# Shaping a minibinder against a DUF4488 protein

The target is a DUF4488 domain-containing protein from Ornithobacterium rhinotracheale, and the sequence used here may be a single domain of it.

Target sequence: MMKKIFFVFVAVFGIMLNAQEASKHIPISKDLVGFWQQRYIIQTANGEKKLKSSGNYKVINPDGTYYTFMIVAPRNSDIQVPIILQYGTYELIDDTHFNEHIIDHNNPKFVNTNSQLRYKKMDDNMILQEYKNEKGVWIPEIWRRADFKIDPIKTENKSSTSF

The binder is a 90-residue minibinder that starts as: MRRRRRRRRTLLERLVYDFDFNFRGEIYEATAVVERYRGPDGRERVFAEVRIPAEDEEIAERILLLFLRFLKAVLGLDEDVEVELELVPE

Predicted complex (target, then binder):
């Protein structure tokens, strides 16, 4: 009697501990974490291949969150607006694969869905990311570490030293 | 004539936006004509005619959805402001 009761308690406790350990932390990939700008290969009329920048950006954080945005800037206006395209969480599956859970997306059909991704480091500043589309096809994307600067906000008191 | 909903409304603002959207290395030069108006119920509404030179309907829809978010951001629209978008054929 006592041995059977003790065994059941230990088995249940062991299961709870394993589940807790499995969710302990999110692994970090230094090759994936970063601030990225999407690039496209464009073939010119004379057959040369060039990488063109886009207005599409992706931020992959070490805390398991990510978001993408596009800067929309009409040619006939001084307006420049960053528009969130999607955001959510991600989880590494292995050294080359991760899943995204999409919390919000500018296309409503992808809200609260999951996406399969894989990646390959091309060099220190370039990564290939591929996502699996609705038809099961891997769609490649080239991302470069963004050369994006935010100018410091200047305060009113900064210029008063020469009275 | 595709648009017949102008009775009993007051035009507040008319805006024109010209965009370049780069999807997978192809440039889509879209044009939008946006009207902000007040309906007979006193509420603000937005109507936009958007021309997107994309033969692929999926790409055109993606550009249109992006433009919707752009309009809401630029115009500071609350969630209860009705926004109607019409895709105009090439």
């Amino acid at each position: 009697m006592m041995k059977k009761i003790f065994f059941v308690f230990v088995a249940v406790f062991g299961i709870m501990l394993n589940a807790q350990e499995a969710s302990k932390h999110i692994p970090i990939s230094k090759d994936l974490v970063g601030f990225w700008q999407q690039r496209y290969i464009i073939q010119t009329a004379n057959g040369e291949k060039k990488l063109k920048s886009s207005g599409n950006y992706k931020v992959i954080n070490p805390d398991g969150t990510y978001y993408t945005f596009m800067i929309v800037a009409p040619r006939n206006s001084d307006i420049q607006v960053p528009i969130i395209l999607q955001y959510g969480t991600y989880e590494l599956i292995d050294d080359t694969h991760f899943n995204e859970h999409i919390i919000d997306h500018n296309n409503p059909k992808f809200v609260n869905t999951n996406s399969q991704l894989r990646y390959k480091k091309m060099d220190d500043n370039m990564i290939l990311q591929e996502y699996k589309n609705e038809k099961g096809v891997w769609i490649p994307e080239i991302w470069r570490r963004a050369d994006f600067k935010i100018d410091p906000i200047k305060t009113e008191n900064k210029s008063s030293t020469s009275f | 004539m595709r648009r017949r909903r102008r009775r009993r409304r007051t035009l507040l603002e008319r805006l024109v936006y010209d965009f370049d959207f780069n999807f997978r290395g192809e440039i889509y030069e879209a044009t939008a004509v946006v009207e902000r108006y007040r309906g007979p119920d006193g509420r603000e509404r937005v109507f936009a005619e958007v021309r997107i030179p994309a033969e692929d309907e999926e790409i055109a829809e993606r550009i249109l959805l992006l433009f919707l978010r752009f309009l809401k951001a630029v115009l500071g629209l609350d969630e209860d402001v009705e926004v109607e978008l019409e895709l105009v054929p090439e």

The site is built on target strands carrying the nonpolar residues M70, V72, P74, V81 and I83, bordered by polar ones such as R75, N76, D104, N106 and N107. The starting binder meets it mainly with its first strand and second helix. All structures and effects on binding described here are computed predictions, and none has been measured.

Each variant is made from the best design so far and compared with it. Swaps always refer to binder residues.

## L66→Y

Q: Binder L66, on the second helix, rests against target V72 and I83. What happens with tyrosine in its place?

A: The variant scores far below the starting design, and no reliable bound arrangement emerges. The likely reason is that a bulky ring with a polar tip fits poorly where leucine meets nonpolar side chains.

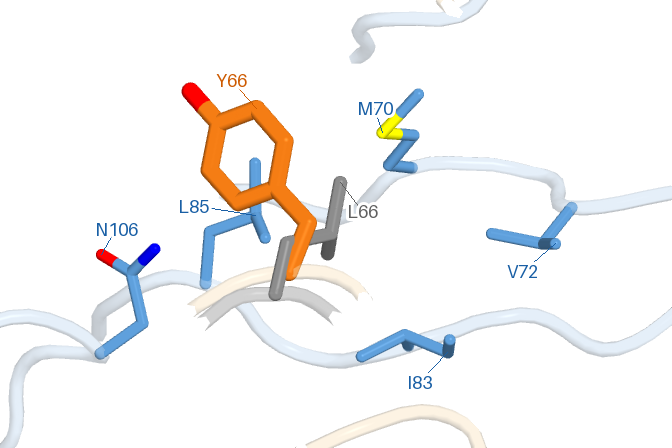
L66→Y, with the old side chain in gray, the new one in orange, and target M70, V72, I83, L85 and N106 in blue. These views use one predicted model apiece and draw its polar contacts as dashes; the text goes by what most predictions agree on, which may be fewer bonds.

## R24→K, L65→I and F70→L

Q: Binder R24 hydrogen-bonds to target Y131, L65 lies against target N107 and P108, and F70 covers target V72, P74, I79 and V81. How do lysine, isoleucine and leucine compare?

A: They come out far behind in the prediction, with no dependable placement on the target. Leucine may cover too little of the patch beneath the ring, but the swaps cannot be judged separately.

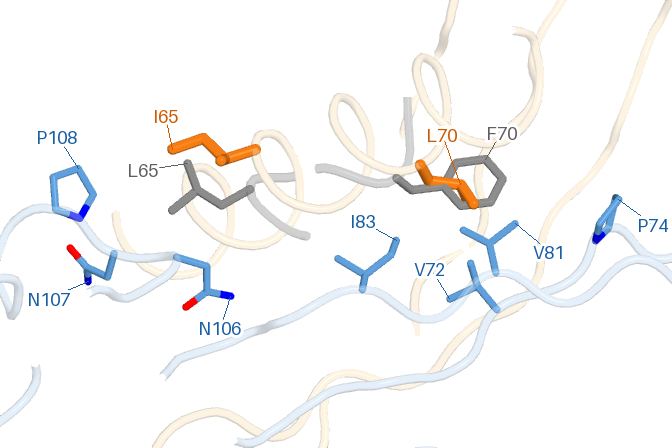
F70→L and L65→I, with target V72, P74, V81, I83, N107 and P108.

## F23→R, R24→Q and L65→F

Q: Binder F23 has no lasting partner, R24 bonds to target Y131, and L65 meets target N107 and P108. What do arginine, glutamine and phenylalanine bring?

A: The prediction is about level, so the starting design stays. Binder R23 grazes target Y131, Q24 skims target Y40, I139 and P140, and F65 adds target N106. Binder L66 also reaches target M70. These gains may just offset the lost hydrogen bond.

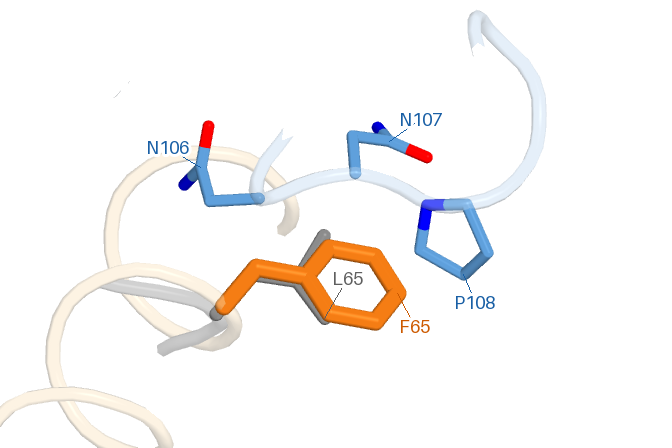
L65→F beside target N106, N107 and P108.

## R69→Q

Q: From the second helix, binder R69 leans on target I83 and N106, hydrogen-bonds to the backbone of target I84, and forms a salt bridge with target D104. How does glutamine fare?

A: It scores about the same and is not kept. Binder Q69 still meets target I83 and hydrogen-bonds to target N106, while binder L66 trades target V72 for M70. The new bond may compensate for the lost polar contacts.

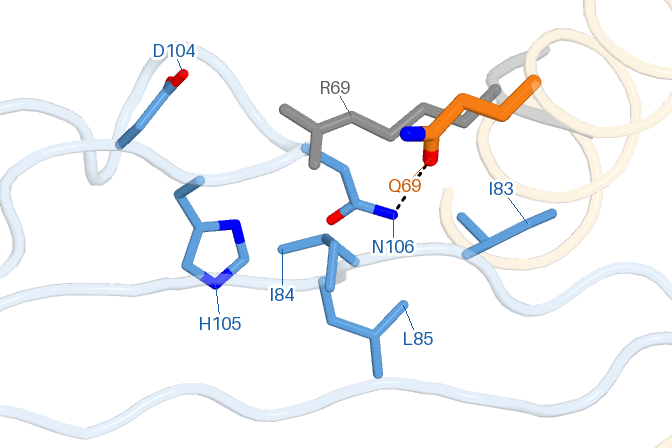
R69→Q among target I83, I84, D104, H105 and N106.

## E29→Q

Q: Binder E29, on the second strand, only brushes target R75. Does removing its charge matter?

A: The prediction hardly moves, and the starting design remains. Glutamine brushes target R75 too, suggesting that the charge contributes little in this arrangement.

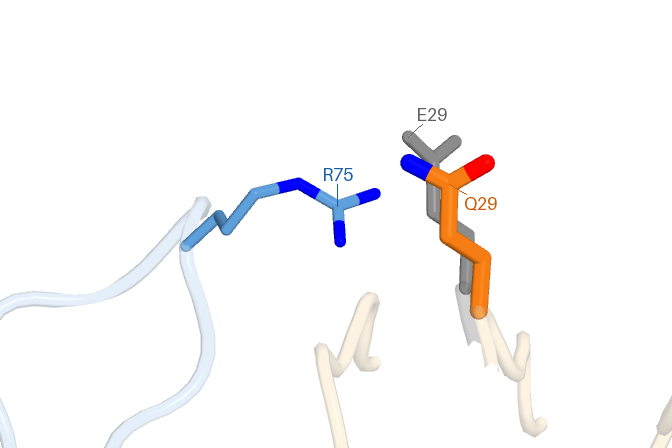
E29→Q near target R75.

## V16→D, Y17→M and F70→W

Q: The backbone of binder V16 bonds to target N76, Y17 rests on target P74, and F70 covers the patch around target V72. What follows from aspartate, methionine and tryptophan?

A: This variant lands far behind in the prediction, and its position on the target is uncertain. Tryptophan may be too large for the patch, though either strand swap could also contribute.

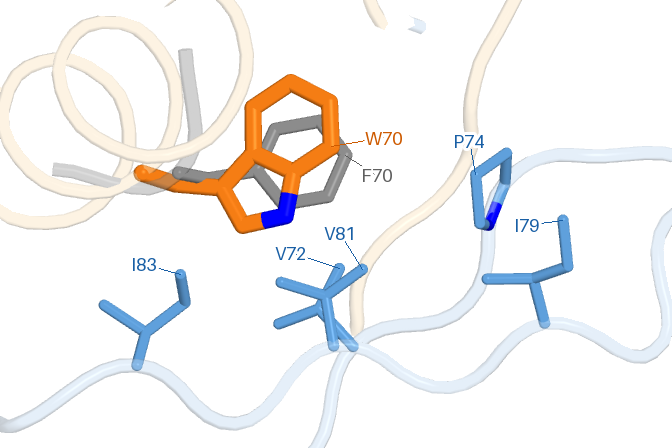
F70→W with target V72, P74, I79, V81 and I83.

## D20→K, L65→I and L66→N

Q: Binder D20 forms a salt bridge with target R75, L65 touches target N107 and P108, and L66 touches target V72 and I83. What if they become lysine, isoleucine and asparagine?

A: The result scores far below the starting design, without a convincing complex. Lysine could repel target R75, and asparagine would put an amide against a nonpolar surface. Either is a plausible cause.

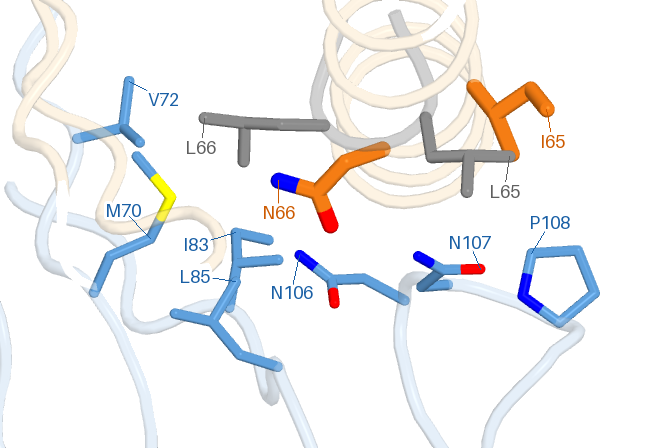
L66→N and L65→I, with target M70, V72, I83, N107 and P108.

## L15→D

Q: Binder L15, on the first strand, makes no consistent contact with the target. What does aspartate do here?

A: It comes out ahead in the prediction and gives a new best design so far. Binder D15 has no regular partner either, but the binder shifts. Binder V16 now lies against target R75 and takes over the backbone pairing with it from binder D18. Both lose their backbone bonds to target N76, and binder Y17 gains target V72. The reseated strand may explain the gain, though the contacts do not show why aspartate moves it.

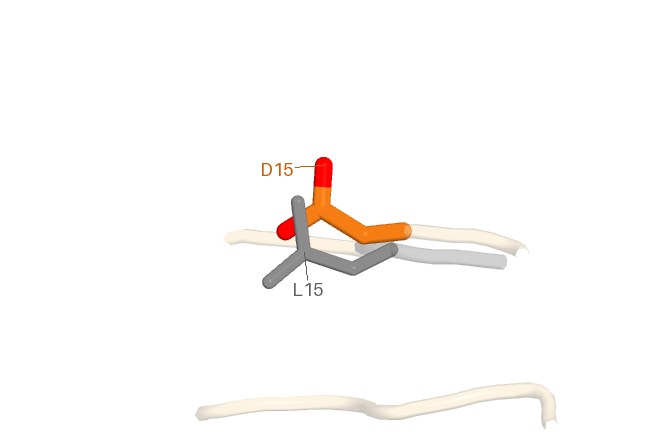
L15→D, with the old binder laid onto the new pose and no target residue near enough to draw.

## V16→W, Y17→R and D20→L

Q: Binder V16 now pairs with target R75, Y17 covers target V72 and P74, and D20 sits against target S54, hydrogen-bonding to target G55 and N56. How do tryptophan, arginine and leucine fare?

A: They score far below the best design so far, and the model cannot place the binder with confidence. Leucine's side chain cannot hydrogen-bond, and arginine brings charge to a nonpolar spot, so several mismatches may combine.

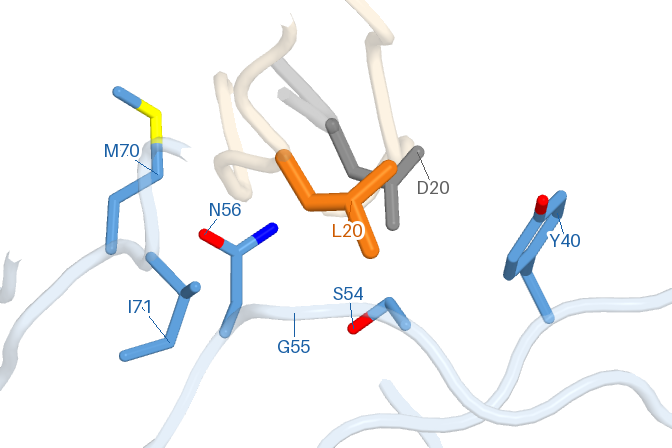
D20→L laid onto the earlier design's pose, with target Y40, S54, G55 and N56.

## R62→D, L65→W and V83→I

Q: On the second helix, binder R62 touches target N107 and L65 touches target P108, while binder V83, on the fourth strand, has no stable contact. What comes of aspartate, tryptophan and isoleucine?

A: The variant comes out behind in the prediction. Binder D62 hydrogen-bonds to target N106 and N107, and W65 lies on target N107 and P108. However, the binder shifts, and the backbone pairing with target R75 returns from binder V16 to D18. Undoing that strand arrangement may cost more than the new contacts provide.

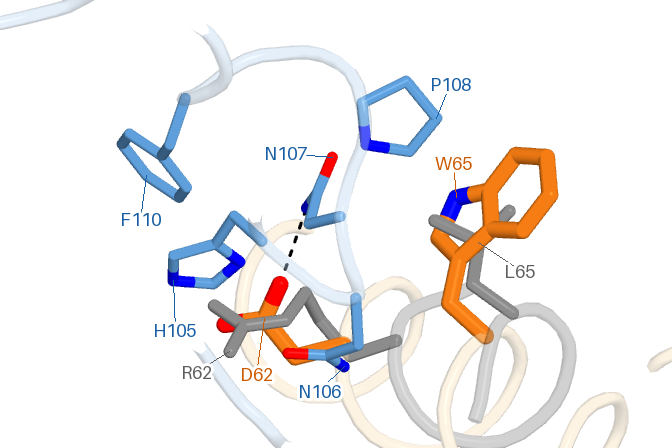
R62→D and L65→W, with target H105, N106, N107, P108 and F110.

## L65→I, R69→V and F70→I

Q: Binder L65 meets target P108, R69 pairs with target D104, and F70 covers target V72, V81 and I83. What about isoleucine, valine and isoleucine along this helix?

A: The prediction puts them far behind, with no trustworthy binding position. All branch close to the backbone, which helices tend to disfavor, and losing the ring and salt bridge may add to the cost.

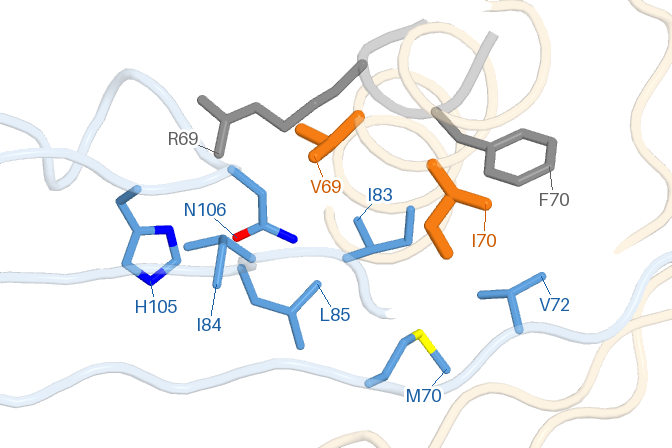
R69→V and F70→I, with target M70, V72, I83, I84 and N106.

## Y17→S, R24→M and F70→E

Q: Binder Y17 lies on target V72 and P74, R24 grazes target Y131 and I139, and F70 sits on target V72, V81 and I83. Where do serine, methionine and glutamate leave the design?

A: It scores far below the best design so far and finds no clear seat. Replacing both rings with polar groups probably leaves the target's nonpolar patch poorly covered.

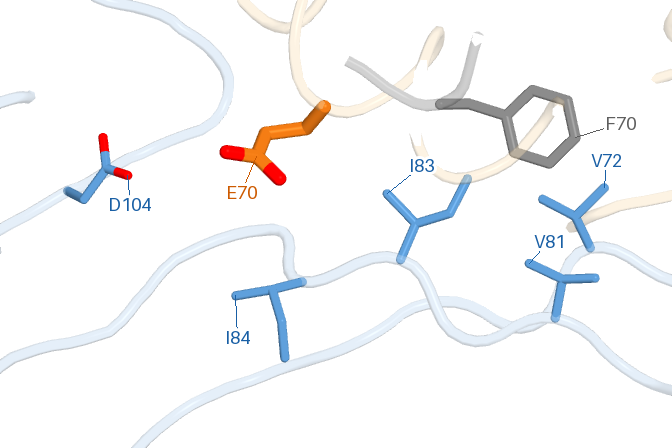
F70→E laid onto the earlier design's pose, with target V72, V81, I83, I84 and D104.

## R24→D, E29→P and L64→M

Q: Binder R24 skims target Y131 and I139, and binder L64 has no lasting contact. Binder E29 now rests on and hydrogen-bonds to target Y40, with a salt bridge to target K52. What happens with aspartate at 24, proline at 29 and methionine at 64?

A: The variant scores above the best design so far, and all three swaps carry forward. Binder D24 keeps the same faint contacts, P29 only grazes target Y40, and binder M64 gains no partner. Since interactions are lost, the contacts do not explain this gain.

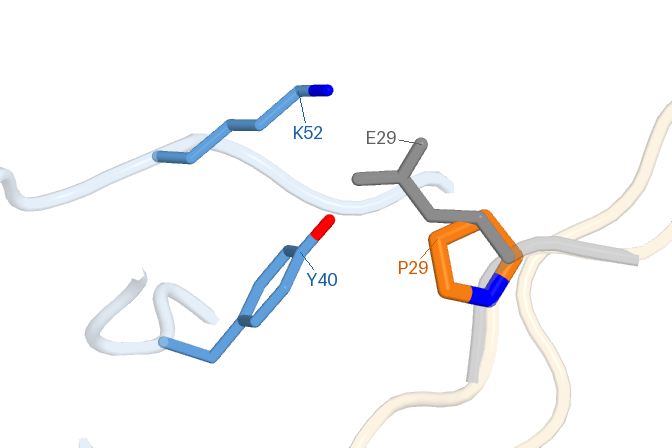
E29→P with target Y40 and K52.

## V16→E, N22→S and F70→M

Q: Binder V16 pairs with the backbone of target R75, N22 hydrogen-bonds to target Q38 and E141, and F70 presses on target V72 and I83. How do glutamate, serine and methionine compare?

A: Together they fall behind in the prediction. Binder E16 adds a salt bridge to target R75, but binder T31 loses its hydrogen bond to that residue. Binder S22 merely brushes target Q38, N56 and E141, and binder M70 scarcely reaches target I83. The losses seem to outweigh the new charge pair.

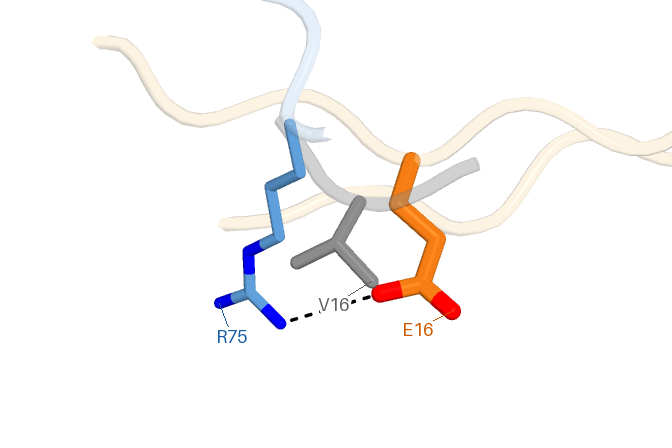
V16→E beside target R75.

## F70→Y

Q: Binder F70 contacts target V72 and I83. What is the effect of adding a hydroxyl to its ring?

A: Tyrosine scores far below phenylalanine, leaving the binder's placement unresolved. Here the effect belongs to a single swap. The hydroxyl probably lacks room or a hydrogen-bonding partner in this nonpolar patch.

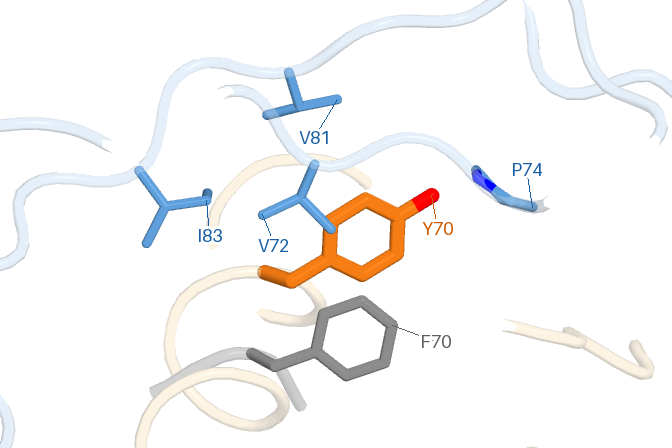
F70→Y with target V72, P74, V81 and I83.

## R4→G, V16→A and A73→V

Q: Binder R4, on the first helix, has no regular partner, V16 pairs with target R75, and A73, on the second helix, just reaches target I83. What do glycine, alanine and valine change?

A: The variant comes out ahead in the prediction, and its swaps are kept. Binder A16 preserves the contacts with target R75, and V73 settles against target I83, although binder G25 loses a backbone bond to target Y131. Fuller nonpolar packing is a plausible reason, but no variant isolates it.

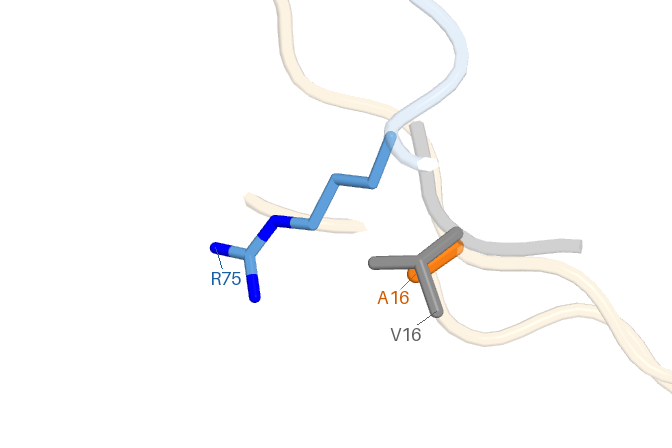
V16→A beside target R75.

## What this target wants from a binder

The best design overall carries R4→G, L15→D, V16→A, R24→D, E29→P, L64→M and A73→V. It scores far above the start, with a confidently predicted interface.

Final sequence: MRRGRRRRRTLLERDAYDFDFNFDGEIYPATAVVERYRGPDGRERVFAEVRIPAEDEEIAERIMLLFLRFLKVVLGLDEDVEVELELVPE

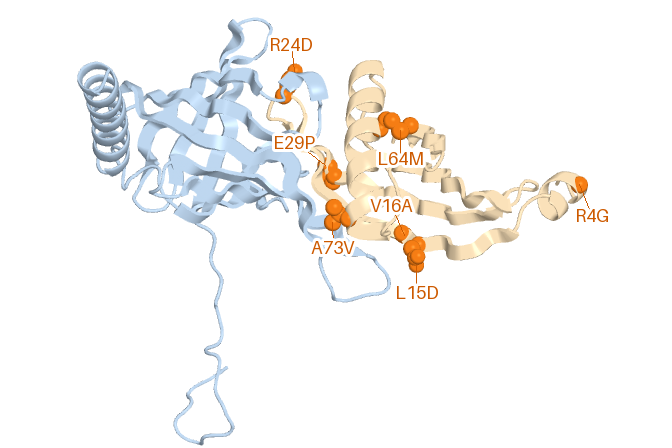
The final complex, with the target in pale blue, the binder in pale orange, and side chains that differ from the start as orange spheres.

The predictions favor nonpolar cover for target M70, V72, P74, V81 and I83, supplied by binder Y17 and F19 on the strand and L66, F70, V73 and V74 on the helix. Leucine at binder 66 and phenylalanine at binder 70 have the clearest support: every variant replacing either falls behind, and tyrosine alone at either position brings a large predicted loss.

They also favor a first strand seated as it is after L15→D. In the final model, binder D15 hydrogen-bonds to target N76, while binder A16 and D18 pair with the backbones of target R75 and A73. A small side chain appears sufficient at binder 16.

Around the edge, polar groups meet polar partners. Binder D18 and T31 engage target R75, binder D20 bonds to target G55 and N56, and binder N22 to target Q38 and E141. Binder R69 pairs with target D104, though glutamine does about as well in the starting design. Leucine remains at binder 65, against target N107 and P108, with no alternative tested alone.

The predictions argue against polar or oversized side chains at binder 66 and 70, against giving up the ring at 70, and against adding edge contacts at the expense of the strand's seating or the central packing.